# Fitting a minibinder to a glutathione S-transferase family protein

The surface this binder covers is a mix of helices and loops, with aromatic side chains and small alanines set among several arginines. It belongs to a glutathione S-transferase family protein from Pseudomonadota, and the binder is a helical design of 66 residues.

Target sequence: MKLYTYPDAPSPRRVQLFLAEKGLDIPRQTIDLRAGEHLRPEFAAINPALTVPALVLDDGTCLVEPIAICDYLEQVHPEPALFGRSPLERAMVLERNHWIETNGLLAVMEGFRNRSKAMSDRALTGPRRVSQIPELAERGVQRYGWFLEDLDRRLADSDYVAGDRFSLADITAWVTLEFAAWGIRTNLPETLTSLQRWHRQLASRPAFARRD

Starting binder: MKKLTPEERKDFEEFYEEIKEYYEKLAKNQKFLSKEQIEEDKRRHLSDFAWYDLGLTDEEVDRLMK

Folding the sequences together gives this model.
């Protein structure tokens, strides 16, 4: 299998952290998003969605959604478990991951893609040219502020985003915070003490202390 | 090569100061990243902003920083 990726984009970053937490080393190829390599016919032949990450299996199957890629890797390499160890834990991980995607990651994406000058006709990912909507950028930043408050409240009662154990949901939240720092110029407020505690805990993990 | 307007240049300089302060705080509050890794992360953070918000290549950013 082979992973097509880009180091600092939020979606491929999720898969890279998942692999690092699993201790998995699979072949990788960087697709230069700044040079538009993902938009070229050579990449379209691999992934018609024109997105990274893309995991190509030995039989030619291409998985493109980060959650599907991570779930496939979890099924093939069950340990350490990142989707929970029981049906209930798995449901909680999936619920919290989805909540973070829809309320955090998409909010930052709206703030970023509807304001960034580089995205002027690319307000959405994929092959279609889409004009920016400045009011969506404003709403995205506002929604992200609410997301941080809500996440802080959840972490007041829980060591990790989905419970007592580190999971994929923590990876999605971490990547959301990383992306917000440069994408919408919003760093983690010092007043959100549970979120600050959680962030320090994750920063201390070997997989999160990047060396590459 | 892109030429920045005065407003864009001001925005670059303000962002650069923001990320300097951020990474200075990060360096004081953790022990797992080397000084080299922190400088790489800072430079990558700046490069992402500069490219996506200002259309600057890495070479153009390097010239502005010199």

Nothing was measured in a lab, so every structure and outcome here is a computed prediction. Each variant was made from the current lead, initially the starting binder, and compared with it. Substitutions always refer to the binder.

## The patches around target Ser204 and Arg185

F32V was predicted to bind worse than the starting design. Binder Phe32, in the loop after helix 1, had rested against target Ser204, and with valine the binder could not be placed reliably. The shorter side chain may have lacked the reach to support this loop against the target.

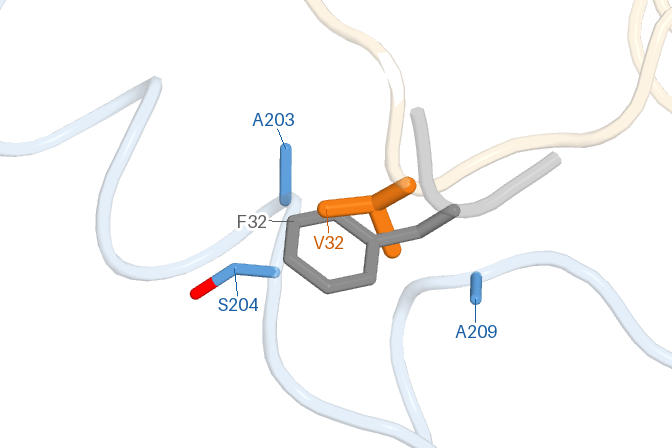
F32V near target Ala203, Ser204 and Ala209, with the old side chain gray, the new one orange and target residues blue. These views use one predicted model apiece and draw its polar contacts as dashes; a bond that most other predictions lack is treated as absent in the text.

The sequence containing F49W bound far more tightly in the prediction. Binder Phe49, on helix 2, had only grazed target Trp182 and Arg185, whereas tryptophan lay against Arg185. Its broad, electron-rich ring is a plausible partner for arginine. Elsewhere, binder Tyr22 and Leu26 gained packing on target Ala181 and Trp174, respectively, and binder Gln30 hydrogen-bonded to the backbone of target Ala203. This variant became the current lead.

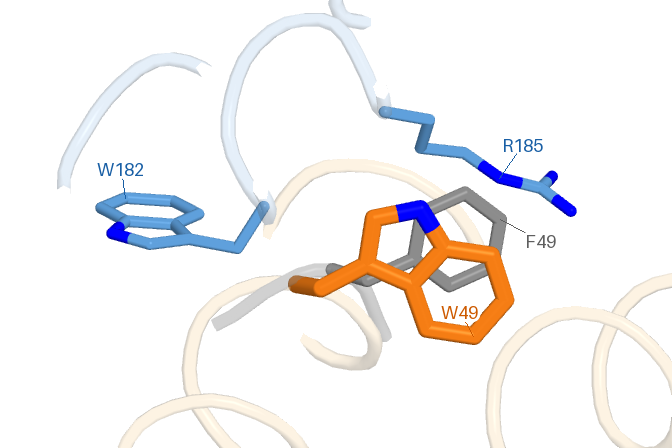
F49W beside target Trp182 and Arg185.

N29W was a probable improvement in modelled binding. Binder Asn29, at the end of helix 1, had contacted target Arg200, and tryptophan covered both that residue and Ser204. The wider coverage apparently outweighed losses elsewhere, including binder Leu26's packing on target Trp174. N29W was carried forward.

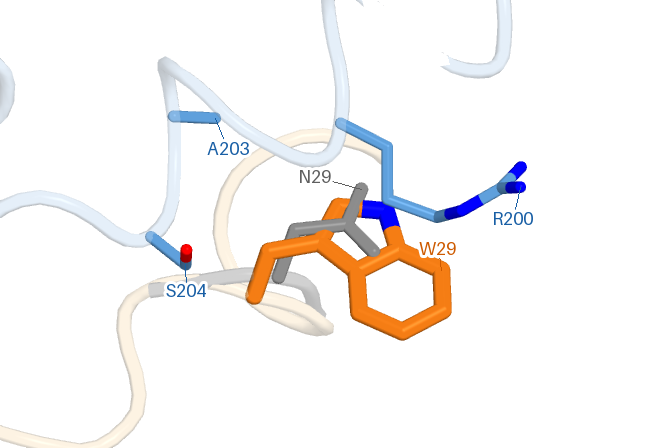
N29W with target Arg200, Ala203 and Ser204.

## Around target Trp174, Asp8 and Arg34

Checked in silico, L26I/D58E looked like a large downgrade. Binder Leu26, on helix 1, had brushed target Trp174, His199 and Ala203, while binder Asp58, on helix 3, had formed a salt bridge with target Arg34. Neither replacement held a consistent contact. Even conservative substitutions alter branching or reach, which may have mattered here, but the blame could not be divided. Both were dropped.

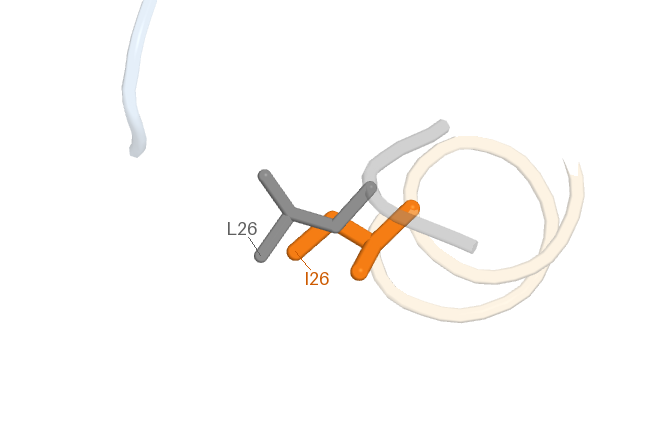
L26I, with the old binder laid onto the new pose and no target residue near enough to draw.

In the computational screen, D48L was predicted to leave binding about unchanged. Binder Asp48, on helix 2, had touched target Trp182 and paired with Arg34, but it also sat near the target's negatively charged Asp8. Leucine packed against target Tyr6, Asp8 and Trp182. Extra packing and relief from repulsion may have offset the lost salt bridge. The current lead stayed as it was.

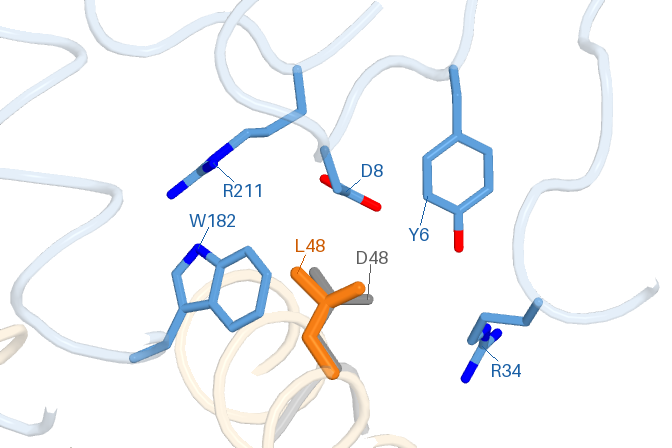
D48L among target Tyr6, Asp8, Arg34, Trp182 and Arg211.

With D11N/D41P, predicted binding deteriorated sharply. Binder Asp11, on helix 1, had made a salt bridge with target Arg185, and binder Asp41, on helix 2, had leaned on target Arg211. The variant gave no trustworthy pose and was discarded. Asparagine removes a charge and proline tends to disrupt a helix, so either could have been responsible.

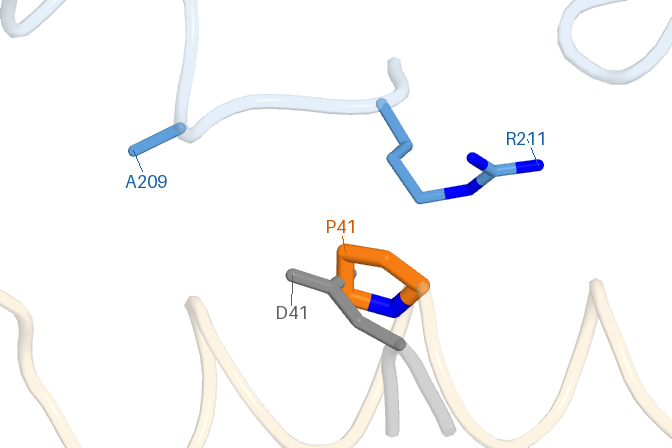
D41P near target Ala209 and Arg211, with the variant laid onto the earlier design's pose.

The sequence containing L33A/D48L was computed to bind more tightly. In the binder's loop, Ala33 kept leucine's contact with target Ala209, while binder Leu48 again traded a salt bridge for packing. Binder Gln30 switched its hydrogen bond from the backbone of target Ala203 to that of Phe208. Since D48L alone had been neutral, L33A seemed to make the difference, by itself or with Leu48, perhaps by letting the loop resettle. Both joined the current lead.

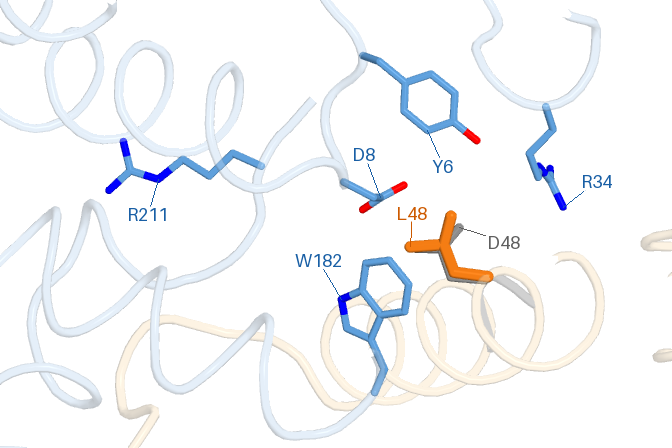
D48L in the L33A/D48L variant, with target Tyr6, Asp8, Arg34, Trp182 and Arg211.

Q37M/W49E came out as a probable severe impairment in modelled binding. On binder helix 2, Gln37 had hydrogen-bonded to the backbone of target Arg210, and binder Trp49 had covered target Arg185. No dependable placement emerged, and the pair was dropped. Losing the amide, the aromatic ring or both could account for this.

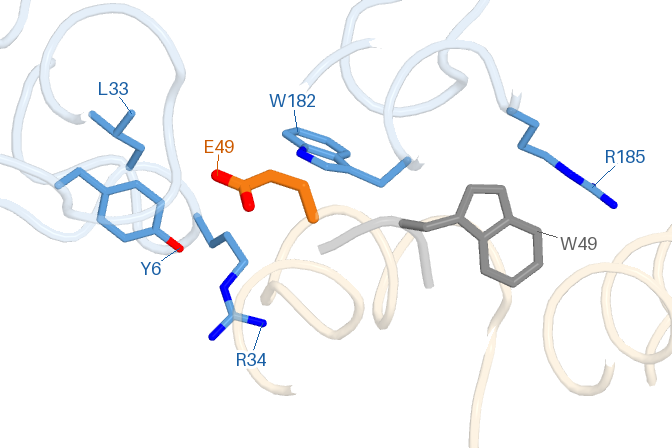
W49E laid onto the earlier design's pose, near target Tyr6, Leu33, Arg34, Trp182 and Arg185.

In silico, L26R looked like a downgrade. Binder Leu26 had packed against target Trp174 in the current lead, but arginine only skimmed it, and binder Tyr22 lost its contact with target Ala181. A long, charged side chain probably fitted this partly hydrophobic spot less well, and leucine stayed.

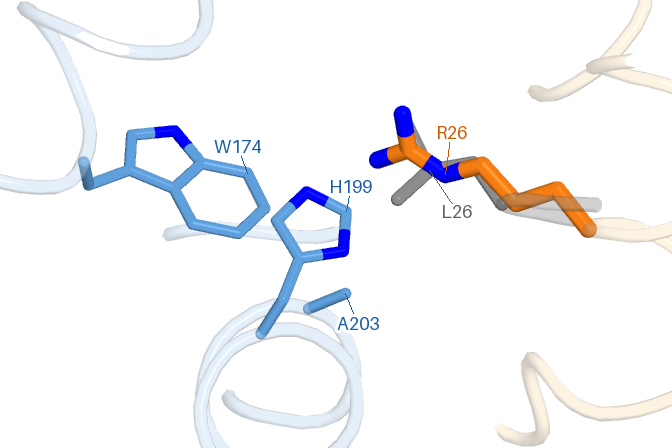
L26R beside target Trp174, His199 and Ala203.

## The target's Ser116 loop and Trp182 face

S47D/Y52H was predicted to make little difference to binding. On binder helix 2, position 47 hardly reached target Arg34 as either serine or aspartate. Binder His52 lost tyrosine's contact with that arginine but kept its packing on target Phe112, Ala118, Met119 and Trp182, along with the backbone hydrogen bonds to the loop. That preserved fit may explain the tie. Neither substitution was kept.

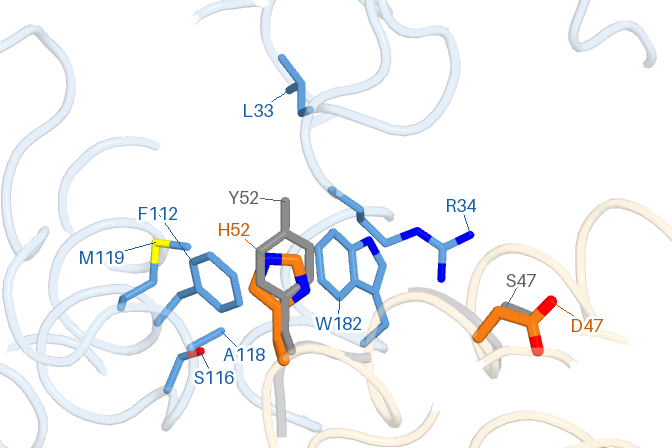
S47D/Y52H with target residues including Arg34, Phe112, Ala118, Met119 and Trp182.

With E14D, computed binding held steady. Binder position 14, on helix 1, had only a glancing contact with target Arg185 in either form, so shortening the acid presumably cost little. The current lead retained Glu14.

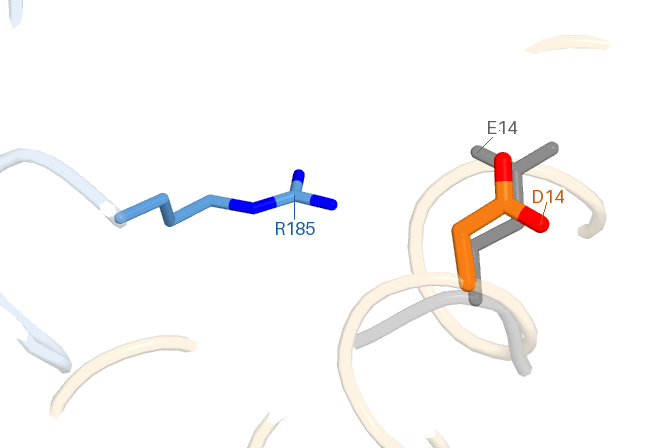
E14D next to target Arg185.

The sequence containing F15A/S47K was modelled as binding more tightly. On helix 1, binder Phe15 had touched target Trp182 and Arg185, and alanine kept only the latter contact. Binder Lys47, like serine, scarcely met target Arg34. Meanwhile, binder Glu14 gained a salt bridge with target Arg185, and binder Glu18 gained packing on it and a backbone hydrogen bond with target Asn187. Removing the ring may have let helix 1 settle, although neither substitution was tested alone. Both were carried forward.

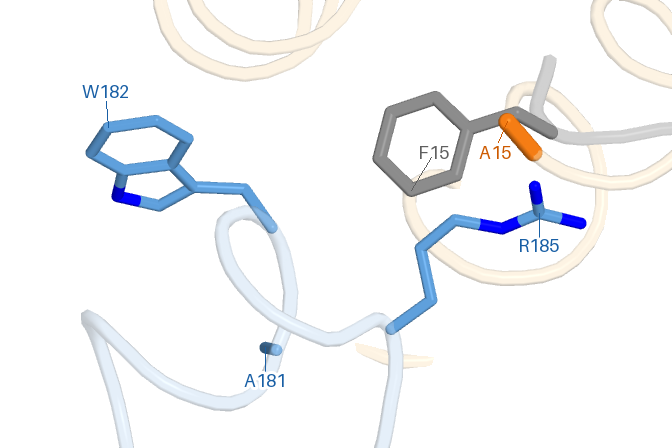
F15A near target Ala181, Trp182 and Arg185.

I19R/W49E registered as a probable impairment in predicted binding. Binder Arg19, on helix 1, kept isoleucine's contact with target Trp182 and added hydrogen bonds to target Asn187 and the Ala181 backbone. Binder Glu49 touched target Trp182 and replaced tryptophan's packing on Arg185 with a salt bridge. Binder Asp53 also paired with that arginine, while binder Glu18 lost its own bridge to it. The new polar contacts may not have repaid the loss of hydrophobic surface, and the variant was set aside.

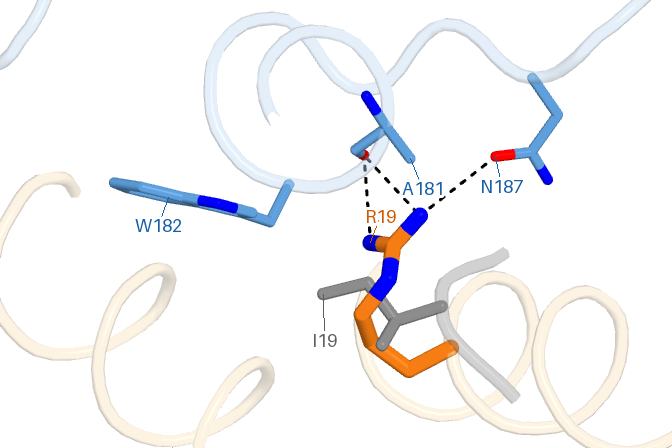
I19R with target Ala181, Trp182 and Asn187.

## From target His199 to Arg210

Checked in silico, Q30W/A33Y looked like a step down. In the binder's loop, Trp30 still packed on target Ala203 but hydrogen-bonded to its backbone rather than to that of Phe208. Binder Tyr33 reached target Arg210 as well as Ala209. These contacts did not clearly explain the decline, though two large rings may have crowded the loop. Neither was adopted.

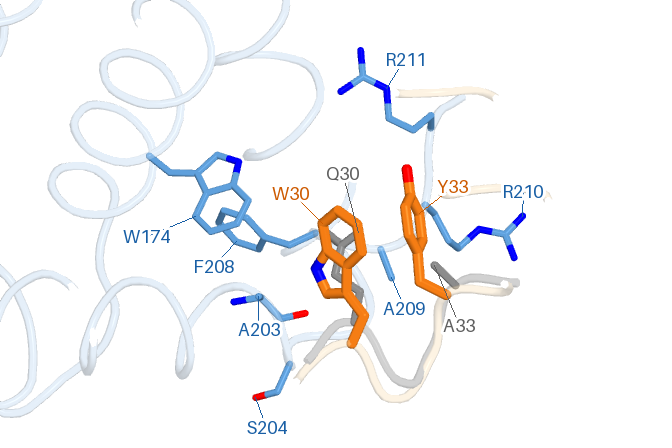
Q30W/A33Y among target residues including Ala203, Phe208, Ala209 and Arg210.

In the screen, Y22S was predicted to leave binding roughly where it was. Binder Tyr22, on helix 1, had packed on target Ala181, Asn187 and His199 and hydrogen-bonded to the histidine, whereas serine made no lasting contact. Gains elsewhere may have compensated, as binder Leu26 met target Ala203 and binder Trp29 and Phe32 engaged target Ser204. The current lead kept its tyrosine.

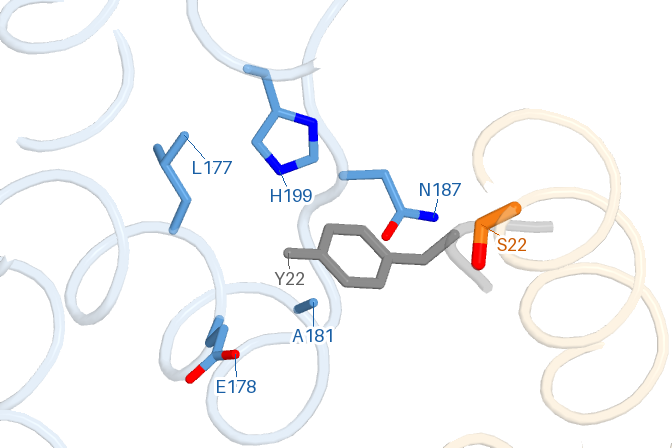
Y22S with target Leu177, Glu178, Ala181, Asn187 and His199.

## The interface as a whole

The best design carried F15A/N29W/L33A/S47K/D48L/F49W. Its interface was modelled with confidence, and its predicted binding was far better than that of the start.

Final sequence: MKKLTPEERKDFEEAYEEIKEYYEKLAKWQKFASKEQIEEDKRRHLKLWAWYDLGLTDEEVDRLMK

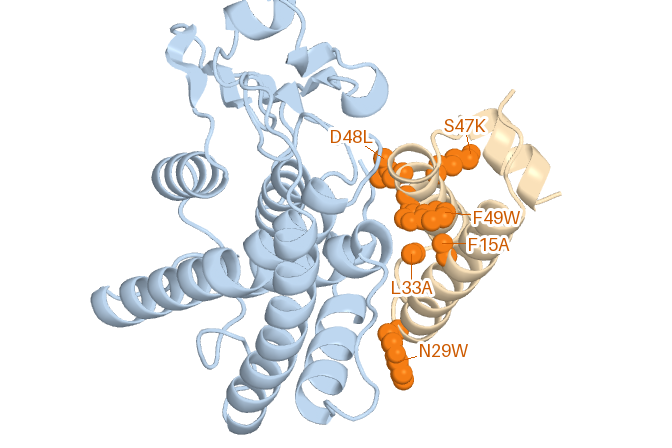
The final complex, with the target pale blue, the binder pale orange and side chains that differ from the start as orange spheres.

The predictions favored tryptophan against target arginines, most strongly at binder position 49 against Arg185 and also at position 29 against Arg200. They preferred leucine to arginine at binder position 26, beside target Trp174, and phenylalanine to valine at binder position 32. Small residues also had a place, with alanine at binder positions 15 and 33 each arriving in a favorable pair.

In the best model, binder Asp11, Glu14 and Glu18 surrounded target Arg185, while binder Asp41 and Asp58 paired with target Arg211 and Arg34. Binder Leu48 and Tyr52 both packed on target Trp182. The predictions tolerated a shorter acid at binder position 14, serine at 22 and, alongside S47D, histidine at 52.

They disfavored variants with glutamate at binder position 49, proline at 41 together with loss of the acid at 11, large rings at both 30 and 33, or the seemingly mild L26I/D58E. All of those warnings came from paired substitutions, so they apply most firmly to the combinations tried.